An arginine flanked by two histidines marks the site on this target, a Rieske domain-containing protein from the Bacteroidota/Chlorobiota group. The binder is an antibody Fv, numbered sequentially along each chain. All structures and changes in binding here are predictions, not measurements.

Target: MSDFFHFPKKKINGTEYWEILDRDKLSEKKGVRVVLGDDFEYQIAVFLVNGKTYAVSNICPHRHQEKIFEGFIRENDKVMCPLHGWTYFLATGENTNPNQGVGSIQTFNLIELEGKIYLEKPEIKIPKWRNI

Starting Fv: VH: DVQLQESGPSLVKPSQTLSLTCSVTGDSISREEWSWIRKFPGNRLEYMGYVDMDGNAEYNPSLKSRISITRDTSKNQYYLDLNSVTTEDTATYYCANDLLAYWGQGTLVTVSA VL: DIVLTQSPATLSVTPGNSVSLSCRASQSVGQHLHWYQQKSHESPRLLIKYVSTRISGIPSRFRGRGRGTRFRLSINSVETEDFGMYFCQQSGETIDTFGGGTKLEIK

Predicted starting complex, target first:
């Protein structure tokens, strides 16, 4: 079972990182979808907001649609899914209204080195309602 | 483990309201989206609609004028109400989670005078 | 509504032979196409999610492929427990719909 594609790797302070994207592919507040493997769940959305990069799962918990990369950046700290308007903090993945029962979206660590974006080796967590 | 169980009458008269309950164990219904599906004689499946994590529902357009899907998170149950039934509503009714991975066992409802 | 058209309606096969079931969508559903098996007096059983991902415990003889509007479920070396109804289902941006089913029966 090979779940992830093979990416160029770099080890930094004992932590493995994957080269996933050229920095020049990022534009302010415009998401980029990065497919990490063959499983439908293995995709992330990468955003550049005020010079900082963020990575979140591309799968919205609501209806399981792969549209977060097309989302709208709100208040420089949140992404709103374009289909039903569910909104998540980029830094934490928390839903802006967690009392409505919508789960959080997974976040991932990025670093930028020498014009490239590196993703810390991910562990993709499939929420219980999508684990089949 | 998530388990779903349908309950309600097996016989309903024409023009009445068909009301079913789905009881969910093993997870809180407030954290998922929950569906109703029916299977007609002749093996045709029809997706009827769902209730979402906010308690809002969306319905198959063919049923929209007479269907209601609601929930009670304190009882961990969600419900189907189908108004003004006819013999054409005779079917096996299933509850299921989002992605339709966990299904109840189904309950046959016959609409007959 | 997205209409899913399954063909053939009935497929007769001798155990040990391989079959392929077709599902065509009236408009693109992307990867939001799933396959179910239903045997008599049982609830539907999800076999394959998102076109090609087998559910845990589903034998490797079941394989899904396709994209957009055209999808197929293959069963290599059909076993006697495989006979029954097979449905495709879409879960795209619109309300879910099911195909009309293919009955897989012994020849």
């Amino acid at each position: 079972m090979s779940d992830f594609f093979h990416f160029p790797k770099k080890k930094i302070n004992g932590t493995e990182y994957w080269e996933i994207l050229d920095r020049d592919k990022l534009s302010e507040k415009k998401g980029v979808r990065v497919v990490l493997g063959d499983d439908f769940e293995y995709q992330i959305a990468v955003f550049l907001v005020n010079g900082k990069t963020y990575a979140v799962s591309n799968i919205c918990p609501h209806r399981h649609q792969e549209k977060i990369f097309e989302g709208f950046i709100r208040e420089n700290d949140k992404v709103m899914c374009p289909l039903h308007g569910w909104t998540y903090f980029l830094a934490t993945g928390e839903n802006t209204n967690p009392n409505q029962g919508v789960g959080s979206i997974q976040t991932f660590n990025l670093i930028e080195l020498e014009g490239k974006i590196y993703l810390e080796k991910p562990e993709i967590k499939i929420p219980k309602w999508r684990n089949i | 483990d998530v388990q779903l169980q349908e309950s309600g009458p097996s016989l309903v008269k024409p023009s009445q309201t068909l009301s079913l309950t789905c009881s969910v164990t093993g997870d809180s219904i407030s954290r998922e989206e929950w569906s109703w599906i029916r299977k007609f004689p002749g093996n045709r499946l029809e997706y009827m609609g769902y209730v979402d994590m906010d308690g809002n529902a969306e319905y198959n357009p063919s049923l929209k004028s007479r269907i209601s899907i609601t929930r009670d998170t304190s009882k961990n149950q969600y419900y189907l109400d189908l108004n003004s039934v006819t013999t054409e509503d005779t079917a096996t009714y299933y509850c299921a989670n989002d992605l339709l991975a966990y299904w109840g066992q189904g309950t046959l409802v016959t609409v007959s005078a | 509504d997205i209409v899913l058209t399954q063909s053939p309606a009935t497929l007769s096969v001798t155990p040990g032979n391989s079959v392929s079931l077709s599902c065509r969508a009236s408009q693109s559903v992307g990867q939001h196409l799933h396959w179910y098996q239903q045997k008599s007096h049982e609830s539907p059983r999800l076999l394959i999610k998102y076109v090609s991902t087998r559910i845990s415990g589903i034998p490797s003889r079941f394989r899904g492929r396709g994209r957009g509007t055209r999808f197929r479920l293959s069963i290599n070396s059909v076993e006697t427990e495989d006979f029954g109804m097979y449905f495709c289902q879409q879960s795209g941006e619109t309300i879910d719909t099911f195909g009309g089913g293919t009955k897989l029966e012994i020849k």

Antibody residues carry VH or VL, and unprefixed residues are the target's. At the outset, that arginine, R63, pairs with VH E33 and VL D96, while its neighbours H62 and H64 hydrogen-bond to VH E33 and VH D98. VL meets F40, Q65 and E66, and both chains reach the C-terminal stretch from W129 to I132. Each design is built on the working design, the best so far, and its replacements are kept only if it does better.

The first design combines VH D52→F, VH D54→V and VL H32→S. VH D52 grazes H62 and W86, VH D54 rests against W86 and Q100, and VL H32 lies on Q65 and hydrogen-bonds to E66. Given these replacements, the variant is expected to fall far short of the starting Fv. No reliable pose emerges, though serine is plausibly too short to reach E66.

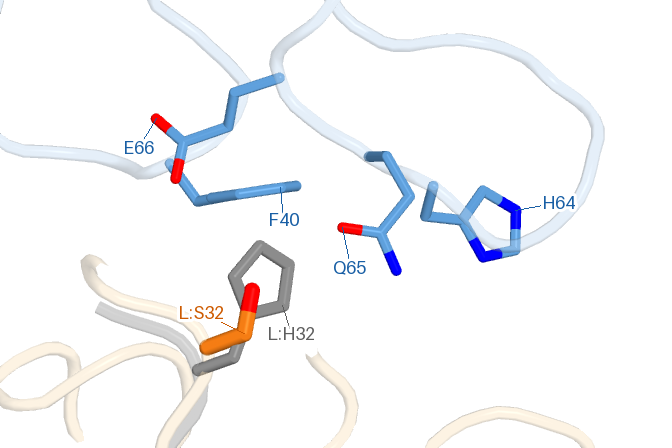
VL H32→S beside F40, H64, Q65 and E66, with the old side chain gray, the new one orange and target residues blue. Only one of the repeated predictions is pictured each time, with dashes for its possible hydrogen bonds; a bond that most other predictions lack is treated as absent in the text.

Next come VH R31→L, where the arginine brushes G101 and W129, and VH A101→G and VL I55→V, both at residues touching I132. With these in place, the binder appears to underperform the starting Fv badly. Its placement is uncertain, but trimming both partners of I132 may weaken a hydrophobic patch.

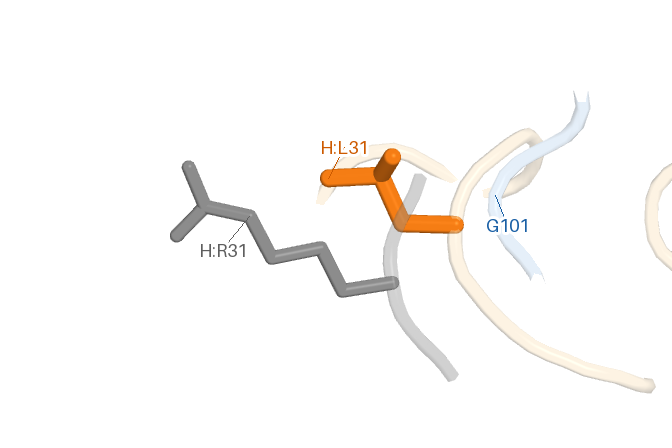
VH R31→L near G101.

Another design makes VH G26→F, VH D54→S and VH L99→Q. The glycine has no steady contact, the aspartate meets W86 and Q100, and the leucine lies against R130 and I132. Under this variant, interaction with the target is predicted to be strongly favoured, and it becomes the working design. VH Q99 rests on H64 and hydrogen-bonds to W129, VH S54 keeps Q100, and VH F26 makes no lasting contact. VH A101 also gains W129 and VH Y102 bonds to the K128 backbone, although VH E33 loses its salt bridge to R63. Glutamine's long, polar side chain may suit a position between two rings, but no replacement is isolated.

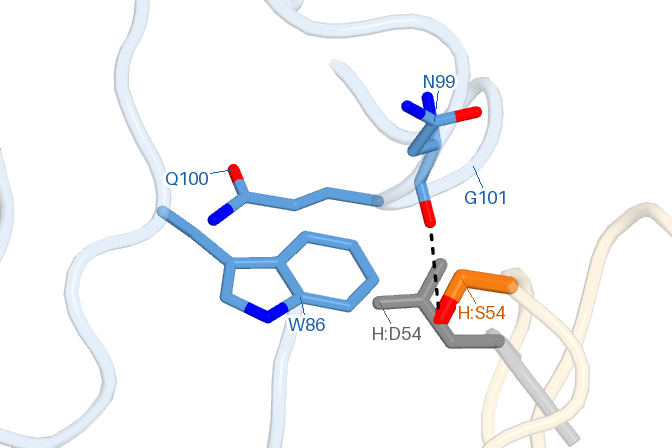
VH D54→S among W86, N99, Q100 and G101.

VH Y102→N and VL K49→D follow. The tyrosine touches I132 besides bonding to the K128 backbone, and the framework lysine lies along W129. This binder is a far weaker predicted hit than the working design. It cannot be placed with confidence; one possibility is that a short carboxylate suits the indole poorly compared with lysine's long aliphatic stem.

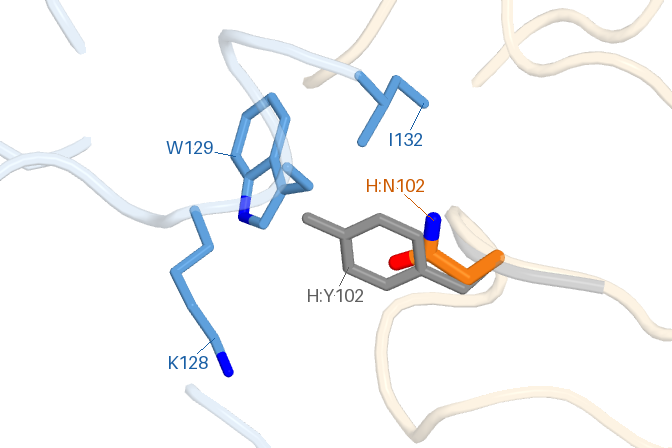
VH Y102→N near K128, W129 and I132, with the variant superposed on the earlier pose.

VH R31→E reverses a charge that sits against V102, and VL S52→K adds one where there is no steady contact. The resulting variant is modelled to associate more readily than the working design, and both replacements are kept. VH E31 makes no stable contact, VL K52 only skims D38, and VH D52 gains G101 while VH E33 loses H62. The contacts explain little; longer-range attraction, such as lysine toward the acidic D38 loop, may contribute.

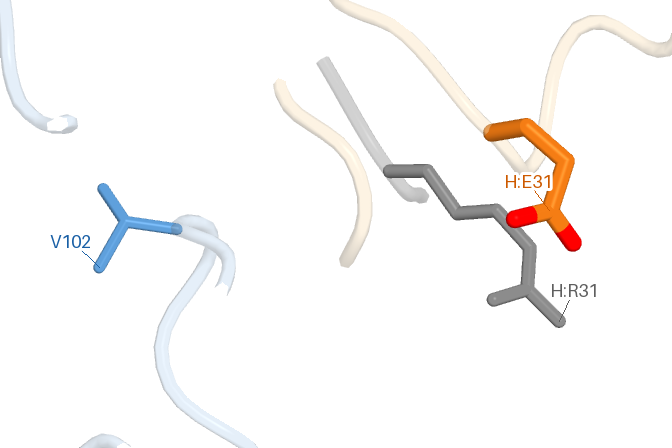
VH R31→E beside V102.

VH A101→G and VL I55→V are now joined by VL T53→R. All three old residues touch W129, and the alanine and isoleucine also touch I132. Given this set, predicted binding falls well short of the working design. The pose shifts and all three positions leave W129. VL R53 pairs with D39 but sits against the like-charged R130, and VH D98 loses its bond to H64. The new salt bridge probably cannot repay the loss of packing around the tryptophan.

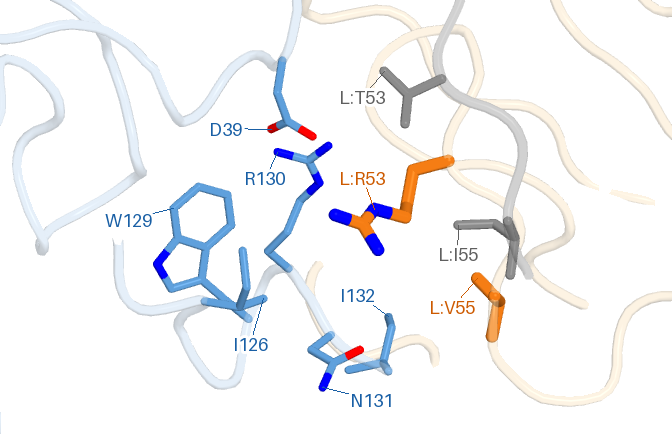
VL T53→R and VL I55→V near D39, W129, R130 and I132.

VL Y50→F, VL T53→R and VL S91→T alter a tyrosine touching F40 and W129, the threonine on W129, and a serine with a backbone hydrogen bond to Q65. With these in place, the modelled binder appears far inferior to the working design. No dependable pose is found, although arginine may again be uncomfortable beside R130.

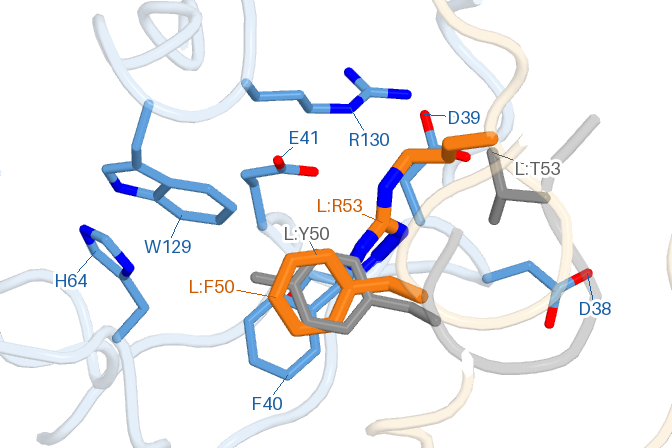
VL T53→R and VL Y50→F near D39, F40, W129 and R130.

The next design carries VH E33→N, VH A101→K and VL G92→L. Here the glutamate only brushes G101 and V102, the alanine touches W129 and I132, and the glycine makes a backbone hydrogen bond to Q65. Interaction is predicted to be heavily disfavoured relative to the working design. The pose is unresolved, but lysine and leucine could both crowd places held by very small residues.

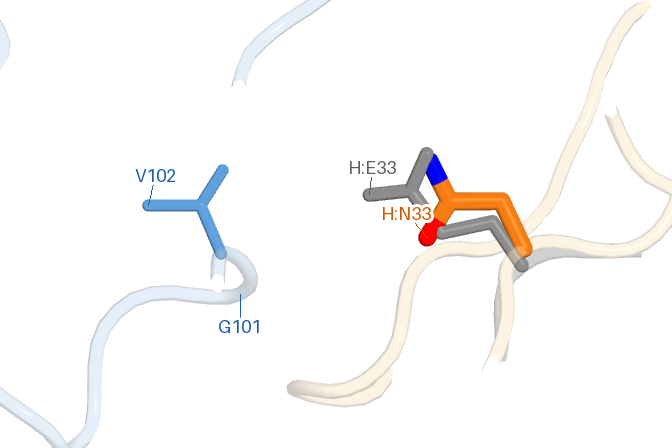
VH E33→N near G101 and V102, with the variant superposed on the earlier pose.

VH Q99→N shortens the side chain between H64 and W129, VL T53→F puts a ring where threonine meets W129, and VL S91→L enlarges a residue bonded through its backbone to Q65. The computed result is a much weaker hit than the working design. There is no trustworthy pose to inspect; asparagine keeps the amide but may lack the reach.

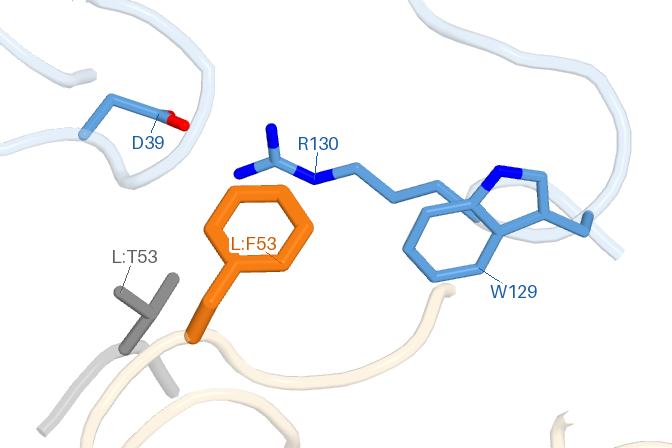
VL T53→F beside D39, W129 and R130.

VH E33→W comes with VH Q99→S, replacing the glutamate at the edge of G101 and V102 and the glutamine against H64 and W129. This variant is predicted to associate far less readily than the working design. It finds no settled orientation, perhaps because tryptophan is too bulky or serine leaves a gap.

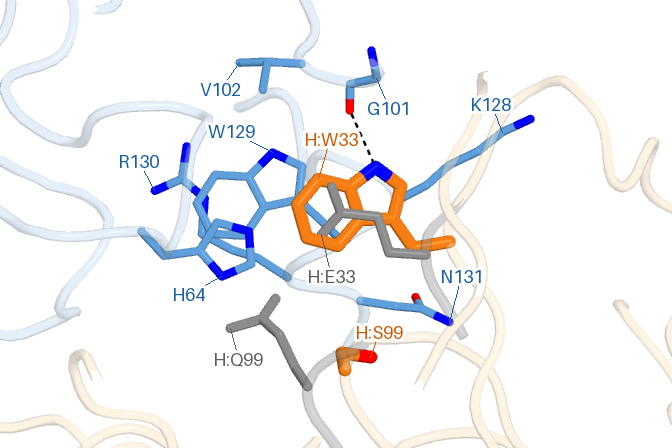
VH Q99→S and VH E33→W near H64, G101, V102 and W129.

Then come VH S54→A, VH Y102→V and VL D96→Y. The serine hydrogen-bonds to the N99 backbone, the tyrosine touches I132, and the aspartate forms a salt bridge with R63. Given these replacements, the variant is expected to surpass the working design, and it takes over that role. VH A54 rests on Q100, VH V102 keeps I132, and VL Y96 both lies against R63 and hydrogen-bonds to it. VH E33 returns to H62 and R63, salt bridge included, while VH Q99 leaves W129. With the arginine's charge met by VH E33, tyrosine may offer more than a second acid would, though the three replacements share the credit.

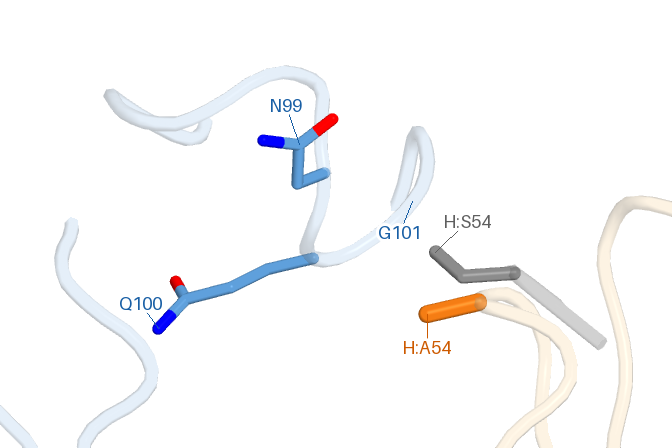
VH S54→A near N99, Q100 and G101, with the earlier binder superposed on this variant's pose.

VH Q99→T, VL T53→E and VL I55→D change the residue on H64 and two that line W129, the isoleucine also touching I132. With them in place, the binder appears in the model to lag far behind the working design. Its pose is indeterminate, but burying carboxylates against tryptophan and isoleucine would probably be costly.

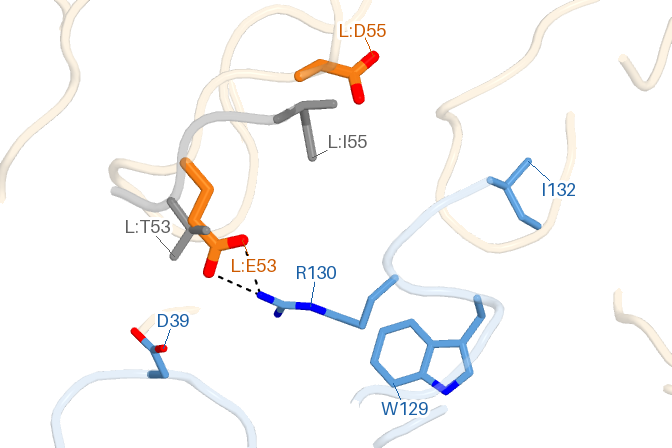
VL T53→E and VL I55→D near D39, W129, R130 and I132.

VH E33→A, VH Q99→I and VL Y96→Q all concern the central loop. The glutamate touches H62 and holds R63 by both backbone and charge, the glutamine meets H64, and the tyrosine bonds to R63. Under this variant, predicted interaction is sharply disfavoured against the working design. No convincing pose results, as might be expected when two of the arginine's main partners change together.

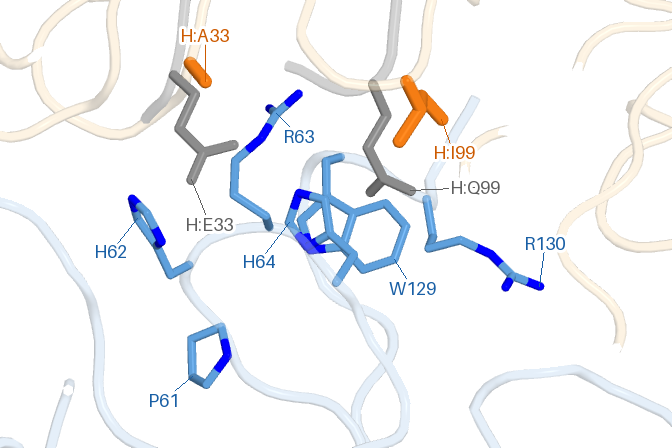
VH E33→A and VH Q99→I around H62, R63, H64 and W129.

VL K49→N, VL T94→L and VL Y96→F replace the lysine on W129, a threonine touching R63 and H84, and the tyrosine bonded to R63. This is a far weaker predicted hit than the working design. VL N49 keeps W129 and gains a bond to R130, and VL L94 preserves the threonine's contacts. VL F96 still lies against R63 but cannot hydrogen-bond, while VH D98 loses H64 and VH E32 loses a salt bridge to K128. These polar losses may account for the drop.

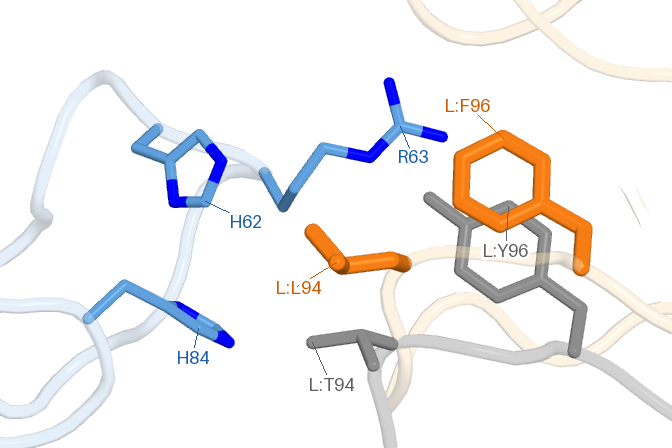
VL T94→L and VL Y96→F beside H62, R63 and H84.

VH Y50→F, VL Y50→W and VL I55→P alter residues lying, respectively, on R63, on F40 and W129, and on W129 and I132. The variant is computed to associate much less readily than the working design. VH F50 retains R63 and VL W50 spreads onto R130 and I132, but VL P55 leaves W129, and VH D27 and VH E32 both lose salt bridges to K128. The larger ring may disturb how the C-terminal stretch sits.

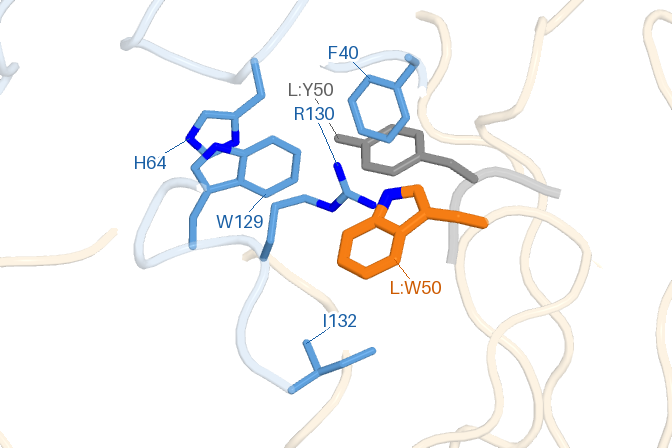
VL Y50→W among F40, H64, W129, R130 and I132.

VL Y50→F returns with VL G92→A and VL T94→M. The tyrosine touches F40 and W129, the glycine now just grazes Q65, and the threonine meets R63 and H84, with a backbone hydrogen bond to R63. Given these changes, expected binding falls far below that of the working design. VL F50 keeps both aromatic partners and VL A92 makes a backbone bond to Q65, but VL M94 scarcely reaches R63, and VH E33 loses H62 and the R63 backbone. A looser hold on that loop is the likely cost.

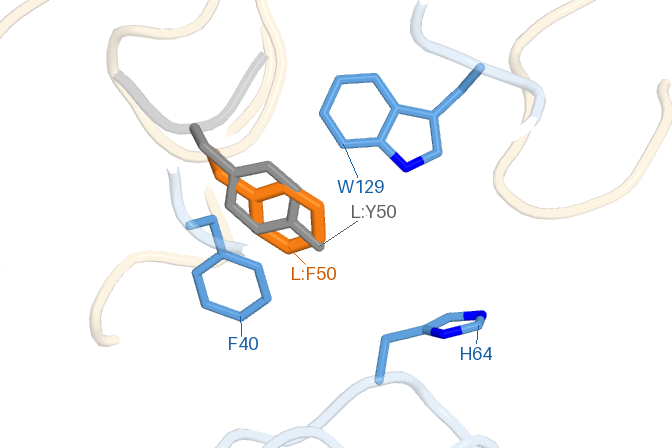
VL Y50→F near F40, H64 and W129.

VH Q99→F, VL Q31→R and VL T53→R replace residues resting on H64, F40 and W129, in that order. With these in place, the binder is predicted to underperform the working design by a wide margin. VH F99 touches H64 and W129. VL R31 leaves F40 for a salt bridge to E66 but approaches R33, and VL R53 leaves W129 for D39 but approaches R130. Each new ion pair brings a like charge close and sacrifices an aromatic contact, probably a poor exchange.

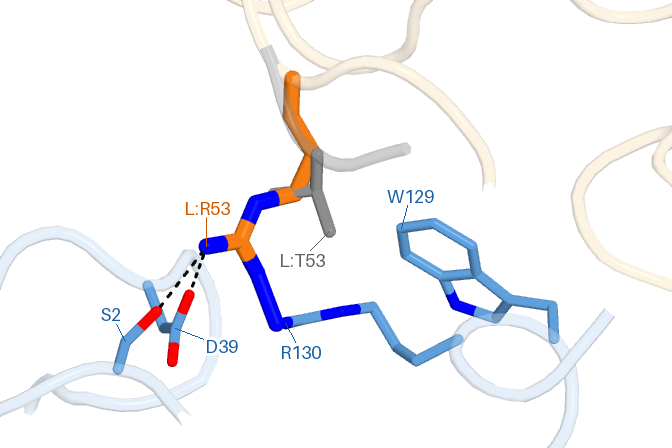
VL T53→R near D39, W129 and R130.

The best design overall carries VH G26→F, R31→E, D54→A, L99→Q and Y102→V, with VL S52→K and D96→Y. Its modelled interface is confident, and it is predicted to bind far better than the starting Fv.

Final Fv: VH: DVQLQESGPSLVKPSQTLSLTCSVTFDSISEEEWSWIRKFPGNRLEYMGYVDMAGNAEYNPSLKSRISITRDTSKNQYYLDLNSVTTEDTATYYCANDQLAVWGQGTLVTVSA VL: DIVLTQSPATLSVTPGNSVSLSCRASQSVGQHLHWYQQKSHESPRLLIKYVKTRISGIPSRFRGRGRGTRFRLSINSVETEDFGMYFCQQSGETIYTFGGGTKLEIK

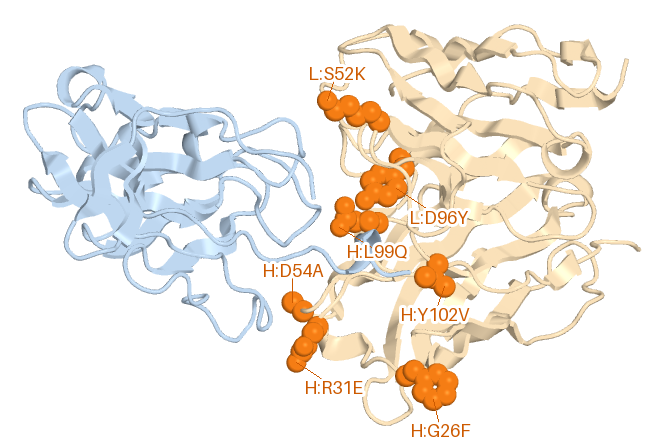
The whole final complex, with the target pale blue, the binder pale orange and side chains that differ from the start as orange spheres.

Since replacements always came in groups, single-position preferences remain inferences. The predictions favour surrounding R63 with an acid at VH 33, tyrosines at VH 50 and VL 96, and threonine at VL 94. For the flanking histidines they favour hydrogen-bonding aspartates at VH 52 and VH 98, with glutamine at VH 99; every design that replaced that glutamine fared far worse. A small, uncharged residue at VH 54 suits Q100, and VL H32 and VL S91 hold E66 and Q65.

At the C-terminal stretch, the predictions favour close packing on W129 and I132 from VL K49, VL Y50, VL T53, VL I55, VH A101 and VH V102, with the acids VH D27 and VH E32 meeting K128. They argue against shrinking VL I55 or VH A101, placing acids against W129, and adding arginines whose salt bridges bring them close to R33 or R130.